# A nanobody against thioredoxin

Target, thioredoxin: MVHKVAKKAEFDSILKSHERVAVDFTATWCGPCKMIGPKFEKLAEKYSSIKFIKVDVDENSETSEAHGISAMPTFKFFKNGLEVDKLVGANEGELDKRLLNLASL

Starting nanobody: QVQLVETGGGLVQPGGSLRLSCAASGFVSSRTMSGWARQVPGKGLEWVSRIGASGTLYYQDSVKGRFTISRDNAKSTVYLQMNSLKPEDTAVYYCAKFVLIGGIYRLLWGQGTQVTVSS

Modelled complex:
């Protein structure tokens, strides 16, 4: 299961302690998020060098605000604590491509 | 096409109260995250309060205990009760709500309502 990060402090700590992080910004009321969520979970098994987490924008609004989330689903990709890529929308193929790229950075 | 319309702004003395309303024109099909942000003169846009679909609440530290966000899902309306108002609360207040557009939930903004707190 992809870890749901409920607090901004924990989110920031994960970015500091992991070289590669992929983030699923999601919400329980977001149908497209529910469709892509299981696929993100499966991709976490494929890319063991990447830390996979998710943020519920209702539960952890401080993190979503700090990262400018204005659309969902939004995936963000971090290398050494810096955002290097973003994907908006529920597209599994694009998600896999962005993860492959992140794994190679 | 959904539009968000704020009402309830105005001029009020320090210590006074105002109640802002944000109504969606047209039907918005589900509970989603909604909230209020404000633009204080000389500052950028900042979130004041948010309410999640399940009722999870967020308040900026400067308004905790004074402001209360609530909603009436039957009317597709979100409210901000502002008590103990201070001059630093003077701003244009905007409501926002996630709305499904083309398979993506996007944050929709209203036109804003002016709140002025002055003696």
């Amino acid at each position: 299961m992809v870890h749901k990060v409920a607090k901004k402090a924990e989110f920031d700590s994960i970015l500091k302690s992991h070289e590669r992080v992929a983030v699923d910004f999601t919400a329980t009321w977001c149908g497209p998020c529910k469709m892509i969520g299981p696929k993100f979970e499966k991709l976490a098994e494929k890319y063991s060098s990447i830390k996979f987490i998710k943020v519920d924008v209702d539960e952890n609004s401080e993190t979503s605000e700090a990262h400018g989330i204005s659309a969902m689903p939004t995936f963000k990709f971090f290398k050494n604590g810096l955002e290097v890529d973003k994907l908006v929308g529920a597209n599994e193929g694009e998600l896999d491509k962005r993860l492959l790229n992140l794994a190679s950075l | 096409q959904v539009q968000l319309v704020e009402t309830g702004g105005g001029l009020v003395q320090p210590g006074g109260s105002l109640r802002l309303s944000c109504a969606a024109s047209g039907f918005v099909s589900s509970r989603t995250m909604s909230g209020w942000a404000r633009q204080v003169p000389g500052k950028g846009l900042e979130w004041v309060s948010r309410i999640g679909a399940s009722g999870t609440l967020y308040y900026q530290d400067s308004v905790k205990g004074r402001f209360t966000i609530s909603r009436d899902n039957a009317k597709s309306t979100v409210y901000l009760q502002m008590n103990s108002l201070k001059p630093e609360d003077t701003a244009v207040y905007y409501c926002a709500k996630f709305v499904l557009i083309g398979g993506i939930y996007r944050l929709l903004w209203g036109q804003g309502t002016q709140v002025t707190v002055s003696s």

The site centres on thioredoxin's Trp29, beside Cys30 and Pro32. It extends over the Ser70–Met72 loop to Val88 and Gly89, and has a polar flank formed by Asp58, Ser61 and Glu65. The nanobody's CDR3 hydrogen-bonds to the backbone of the Ser70–Met72 loop, while CDR1 meets Trp29 and CDR2 faces the polar flank.

Numbering is sequential along each chain and follows no antibody scheme. All structures and binding effects described here are computed, not measured. Each design is built on, and compared with, the best so far, called the working design.

## Around Trp29 and across the loops

The first substitution, F98I, alters a CDR3 phenylalanine that rests against target Trp29, Ser70, Ala71 and Met72. The mutant is predicted to bind far less avidly than the working design. It has no reliable bound arrangement, which suggests that a branched aliphatic side chain cannot replace the broad, flat ring.

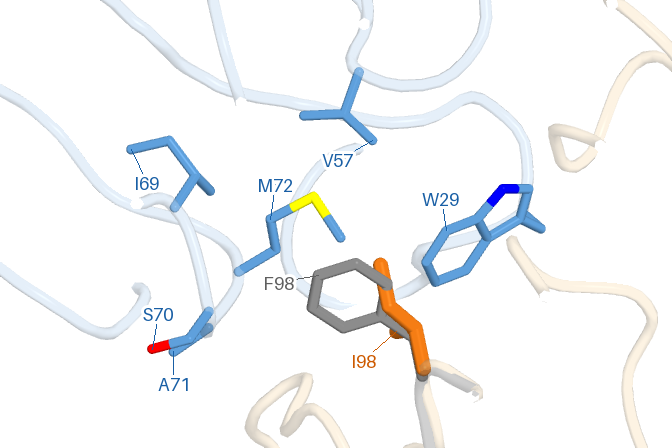
F98I laid onto the earlier design's pose, with the old side chain gray, the new one orange, and target residues including Trp29 and Met72 blue. Dashes in these pictures mark polar contacts in a single prediction; the text goes by what most predictions agree on, which may be fewer bonds.

R31S shortens a CDR1 arginine that only grazes target Trp29. Predicted binding stays about level. Serine is equally peripheral, so the charge seems dispensable, as does a contact that lapses between nanobody Tyr58 and target Glu62.

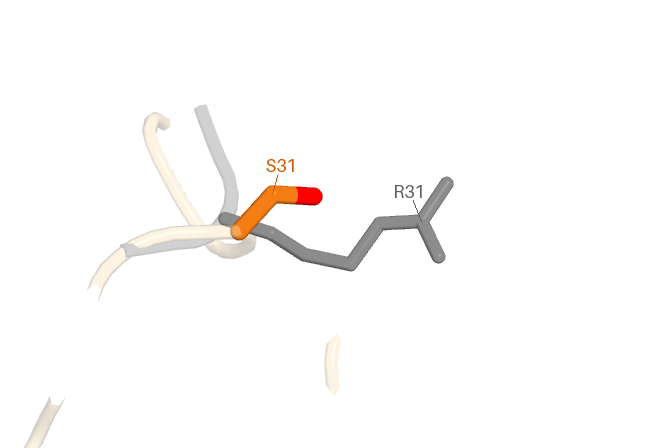
R31S, with no target residue near enough to draw.

T32D+T56N+I104E changes all three CDRs, where Thr32 touches target Trp29, Thr56 touches Asp58, and Ile104 covers Val88 and Gly89. The prediction classes it as strongly affinity-reducing. No dependable complex emerges. Placing carboxylates against nonpolar surfaces is a plausible cost, but this design cannot apportion the blame.

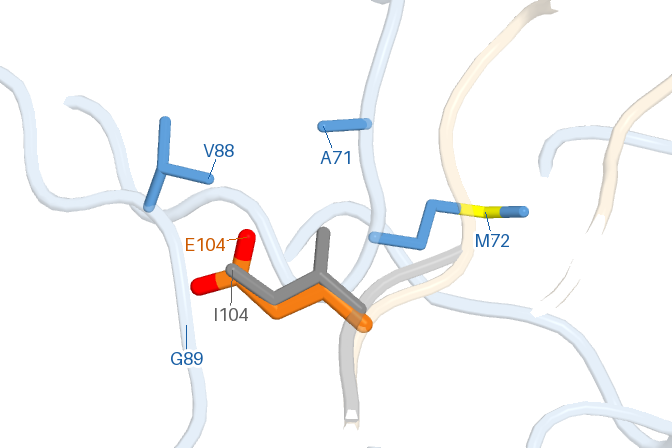
I104E from the triple substitution, near target Val88 and Gly89.

## CDR2 and the polar flank

G52I adds a side chain where nanobody Gly52 lightly brushes target Asp58. The mutant is expected to bind much as the working design does. Ile52 lies against Asp58, but nanobody Ala53 loses its backbone hydrogen bond to that residue, and Tyr58 leaves target Glu62. Gain and loss may cancel.

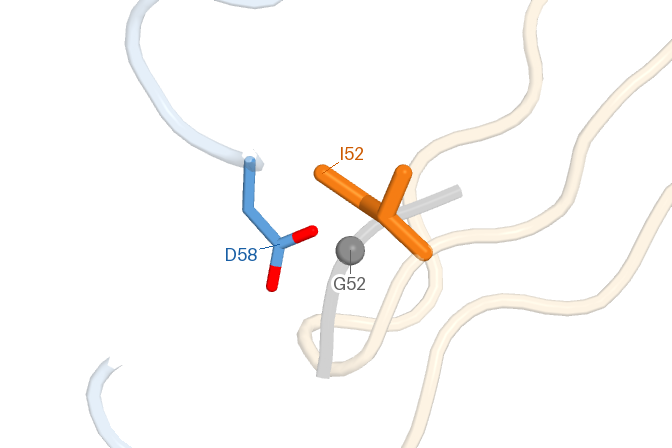
G52I beside target Asp58.

Y58F removes the hydroxyl from nanobody Tyr58, which leans on target Glu62. Modelled binding is essentially unchanged. The new ring only skims target Ser61 and Glu65, implying that the original contact contributes little.

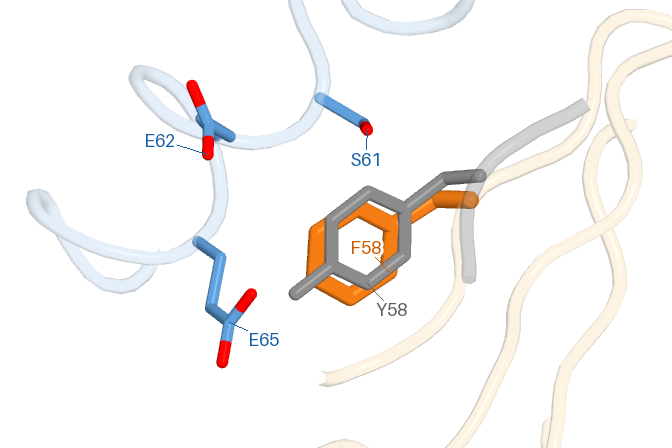
Y58F with target Ser61, Glu62 and Glu65.

Y58E replaces the same tyrosine, next to target Glu62, with an acid. It is computed to be affinity-neutral. Glu58 hydrogen-bonds to target Ser61, a gain perhaps offset by desolvation or by the negative charges nearby.

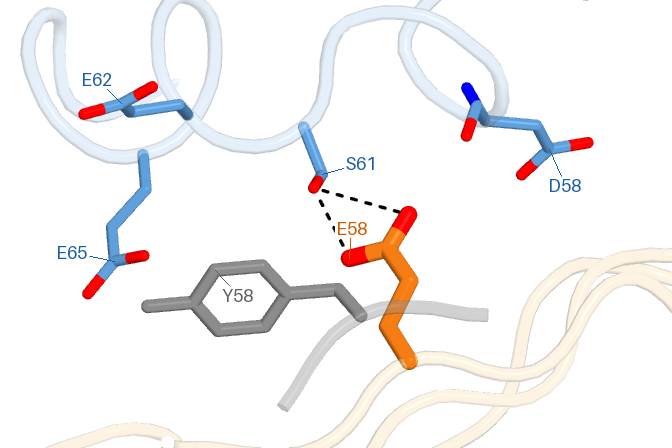
Y58E with target Asp58, Ser61, Glu62 and Glu65.

## CDR3 and CDR1 against the target's loops

R106L changes a CDR3 arginine in marginal contact with target Ser70 and Ala71. Predicted binding roughly matches that of the working design. Leucine settles onto Ala71, while nanobody Ile104 loses its packing against target Val88 and Gly89, and Tyr58 against Glu62. Contact appears to be redistributed without net benefit.

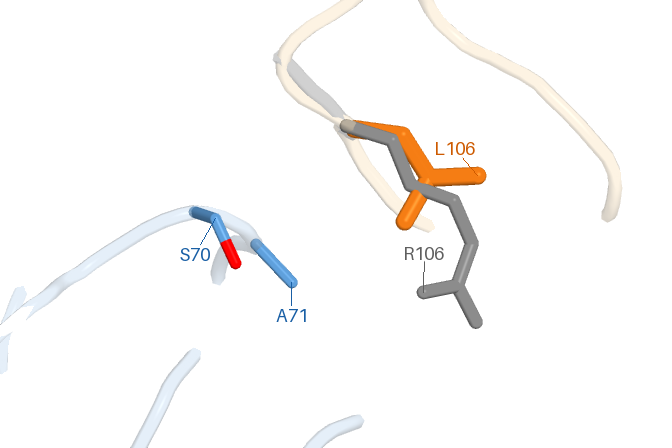
R106L beside target Ser70 and Ala71.

F98L puts leucine in place of the ring that meets target Trp29 and the Ser70–Met72 loop. Predicted binding falls sharply. As with isoleucine, the nanobody cannot be placed with confidence, so hydrophobicity alone seems insufficient here.

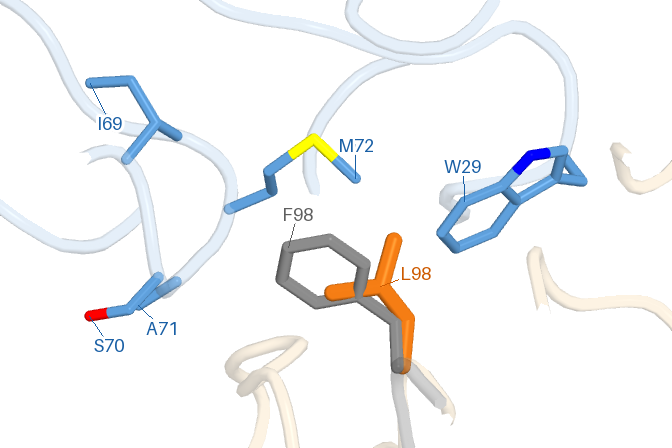
F98L among target Trp29, Ser70, Ala71 and Met72.

M33W enlarges a CDR1 methionine that scarcely reaches target Trp29 and Asp58. The modelled effect on affinity is neutral. Tryptophan lies against target Trp29, Val57 and Asp58, and nanobody Leu100 gains contact with target Pro32. The contacts do not explain why this added packing brings no advantage.

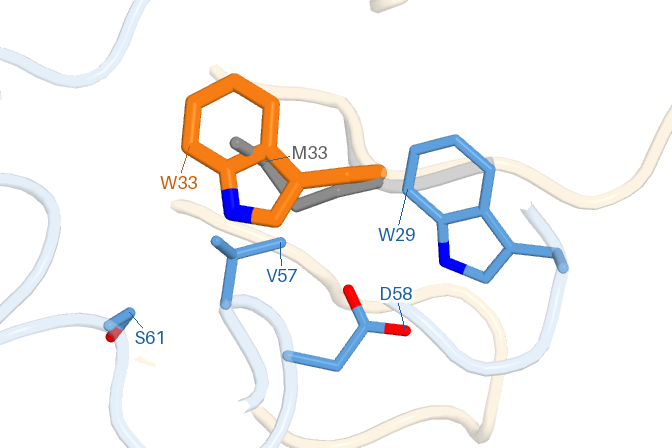
M33W with target Trp29, Val57 and Asp58.

I104E, now alone, puts a charge on the CDR3 position covering target Val88 and Gly89. The mutant is expected to bind less avidly than the working design. Its placement is uncertain, plausibly because a carboxylate suits this nonpolar patch poorly. The triple substitution fares worse still, suggesting that T32D, T56N or both add a penalty.

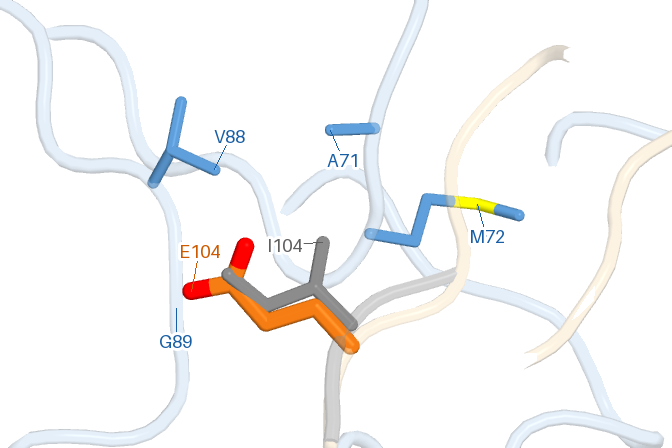
I104E alone, near target Met72, Val88 and Gly89.

F98S exchanges the ring against target Trp29 and the Ser70–Met72 loop for a small polar group. Computed binding drops steeply, again without a trustworthy complex. Together, the replacements at nanobody position 98 point to a need for phenylalanine's size and aromatic shape.

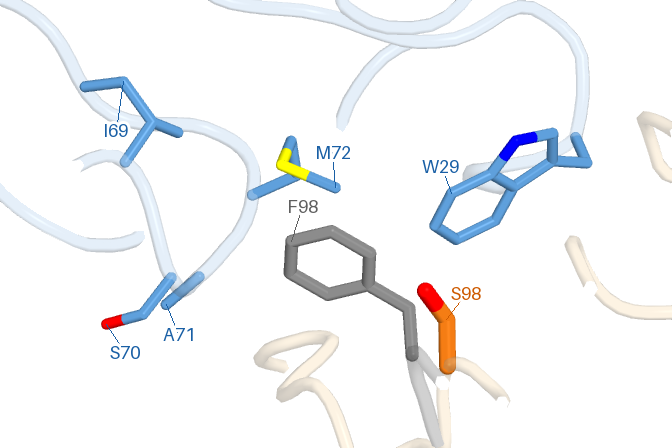
F98S among target Trp29, Ser70, Ala71 and Met72.

## Between Trp29 and Asp58

M33Q, made while the starting nanobody is still the working design, gives an amide to the position loosely touching target Trp29 and Asp58. The prediction classes it as affinity-enhancing, and it becomes the working design. Gln33 hydrogen-bonds to the backbone of target Val57 and to Asp58. Since tryptophan's extra packing brings no gain, polar complementarity is the likely benefit.

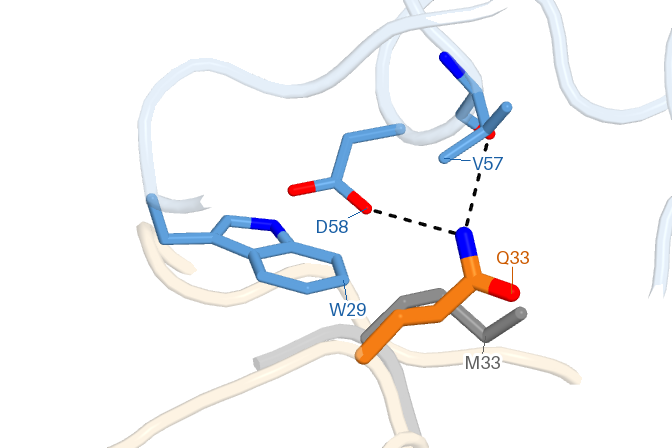
M33Q with target Trp29, Val57 and Asp58.

A53G trims a CDR2 alanine that touches target Trp29 and bonds through its backbone to Asp58. The mutant is predicted to bind more avidly, and the substitution is carried forward with M33Q. Gly53 gives up the Trp29 contact but keeps the hydrogen bond, and nanobody Arg50 regains packing against target Glu65. Glycine's small size and backbone freedom may let the loop seat better.

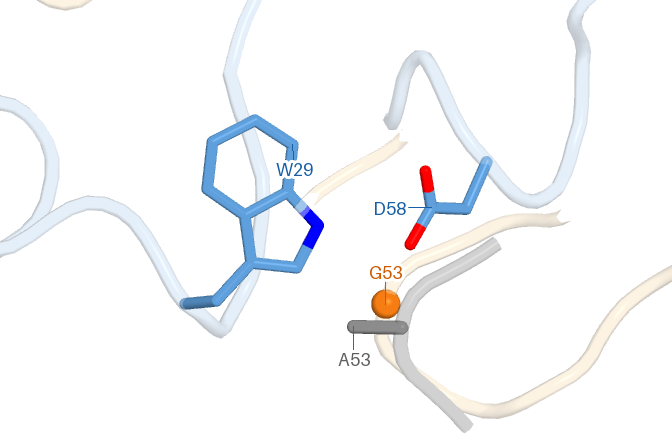
A53G near target Trp29 and Asp58.

G52H places an imidazole at the neighbouring glycine, which hardly contacts target Asp58. Predicted binding goes down, so Gly52 stays. His52 lies against Asp58 and bonds to its backbone, but nanobody Gln33 loses its bond to target Val57. Isoleucine is tolerated here alongside Met33, so the cost may come from disturbing Gln33 more than from bulk itself.

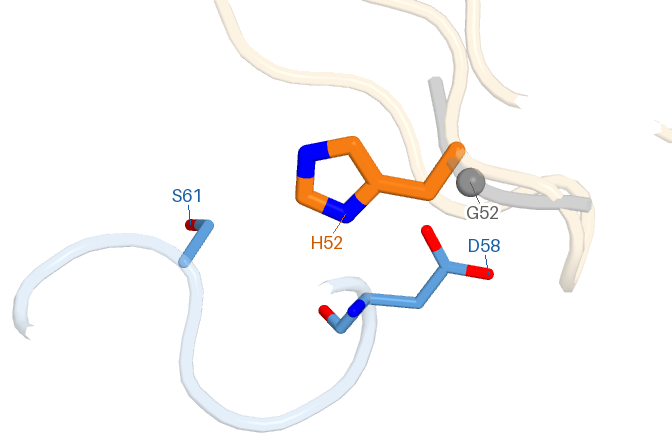
G52H with target Asp58 and Ser61.

## The CDR2 rim and the surroundings of Trp29

L57T+Y58N+Y105M combines changes in CDR2 and CDR3. Nanobody Leu57 has no persistent target contact, and Tyr58 now only skirts target Ser61, Glu62 and Glu65. Tyr105 rests on target Trp29, Cys30 and Pro32 and pairs backbone to backbone with Met72. The combination is computed to be affinity-enhancing, and all three substitutions join the working design.

Thr57 remains out of steady contact, and Asn58 grazes target Ser61. Met105 keeps the backbone bond and the Trp29 and Cys30 contacts, while trading Pro32 for packing against Met72. Elsewhere, nanobody Gln33 gains contact with target Trp29, Arg50 loses a hydrogen bond to Ser61, and Phe98 loses contact with Ala71. Flexible methionine may fit this surface well, but no design isolates its contribution.

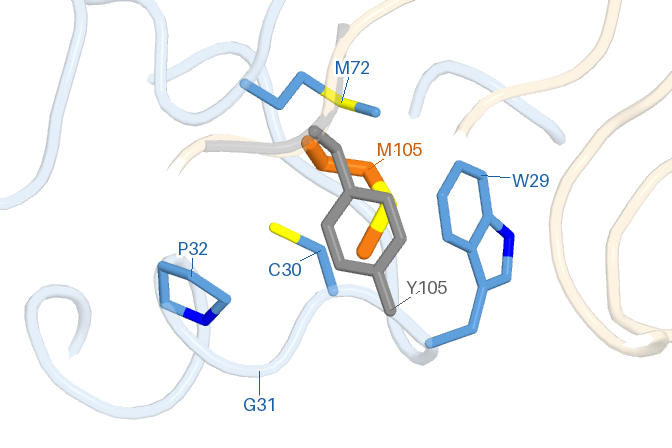
Y105M from the triple substitution, with target Trp29, Cys30, Pro32 and Met72.

Q33Y replaces the glutamine that touches target Trp29 and hydrogen-bonds to Val57 and Asp58. The mutant is expected to bind far less avidly than the working design and is set aside. Tyrosine retains only the Trp29 contact. Like tryptophan, it offers packing, which apparently cannot match the amide's hydrogen bonds.

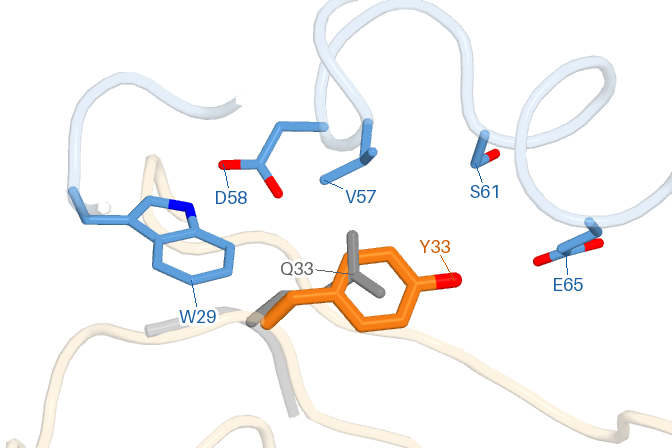
Q33Y with target Trp29, Val57 and Asp58.

## The interface as a whole

The best design is M33Q+A53G+L57T+Y58N+Y105M. It is predicted to bind far better than the starting nanobody, although its interface is modelled with only moderate confidence.

Final nanobody: QVQLVETGGGLVQPGGSLRLSCAASGFVSSRTQSGWARQVPGKGLEWVSRIGGSGTTNYQDSVKGRFTISRDNAKSTVYLQMNSLKPEDTAVYYCAKFVLIGGIMRLLWGQGTQVTVSS

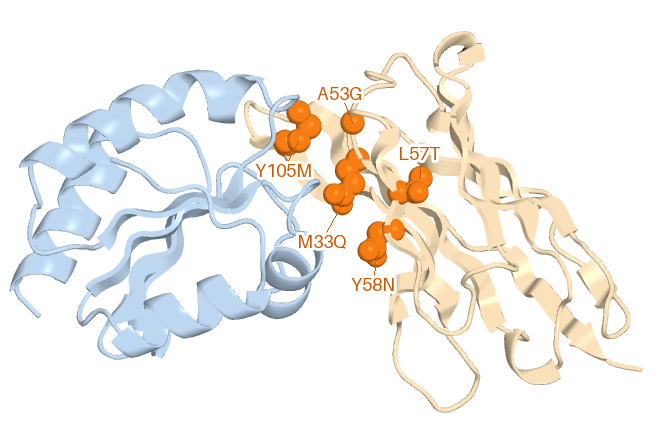
The final complex, with thioredoxin pale blue, the nanobody pale orange, and side chains that differ from the start as orange spheres.

The predictions favor a nonpolar centre bordered by well-placed hydrogen bonds. Nanobody position 98 calls for phenylalanine against target Trp29 and Met72, and position 104 for a hydrophobic side chain by Val88 and Gly89. Nanobody Met105 and Leu107 supply packing and backbone bonds to target Met72 and Ser70.

On the polar flank, the favored nanobody has glutamine at 33 to engage target Val57 and Asp58, has glycine at 53, and retains Arg50's salt bridge to target Glu65. Its positions 31, 58 and 106 tolerate the replacements tried. The predictions argue against aliphatic or small residues at 98, an acid at 104, an aromatic ring in place of Gln33, and neighbouring substitutions that gain contacts at the expense of that glutamine's hydrogen bonds.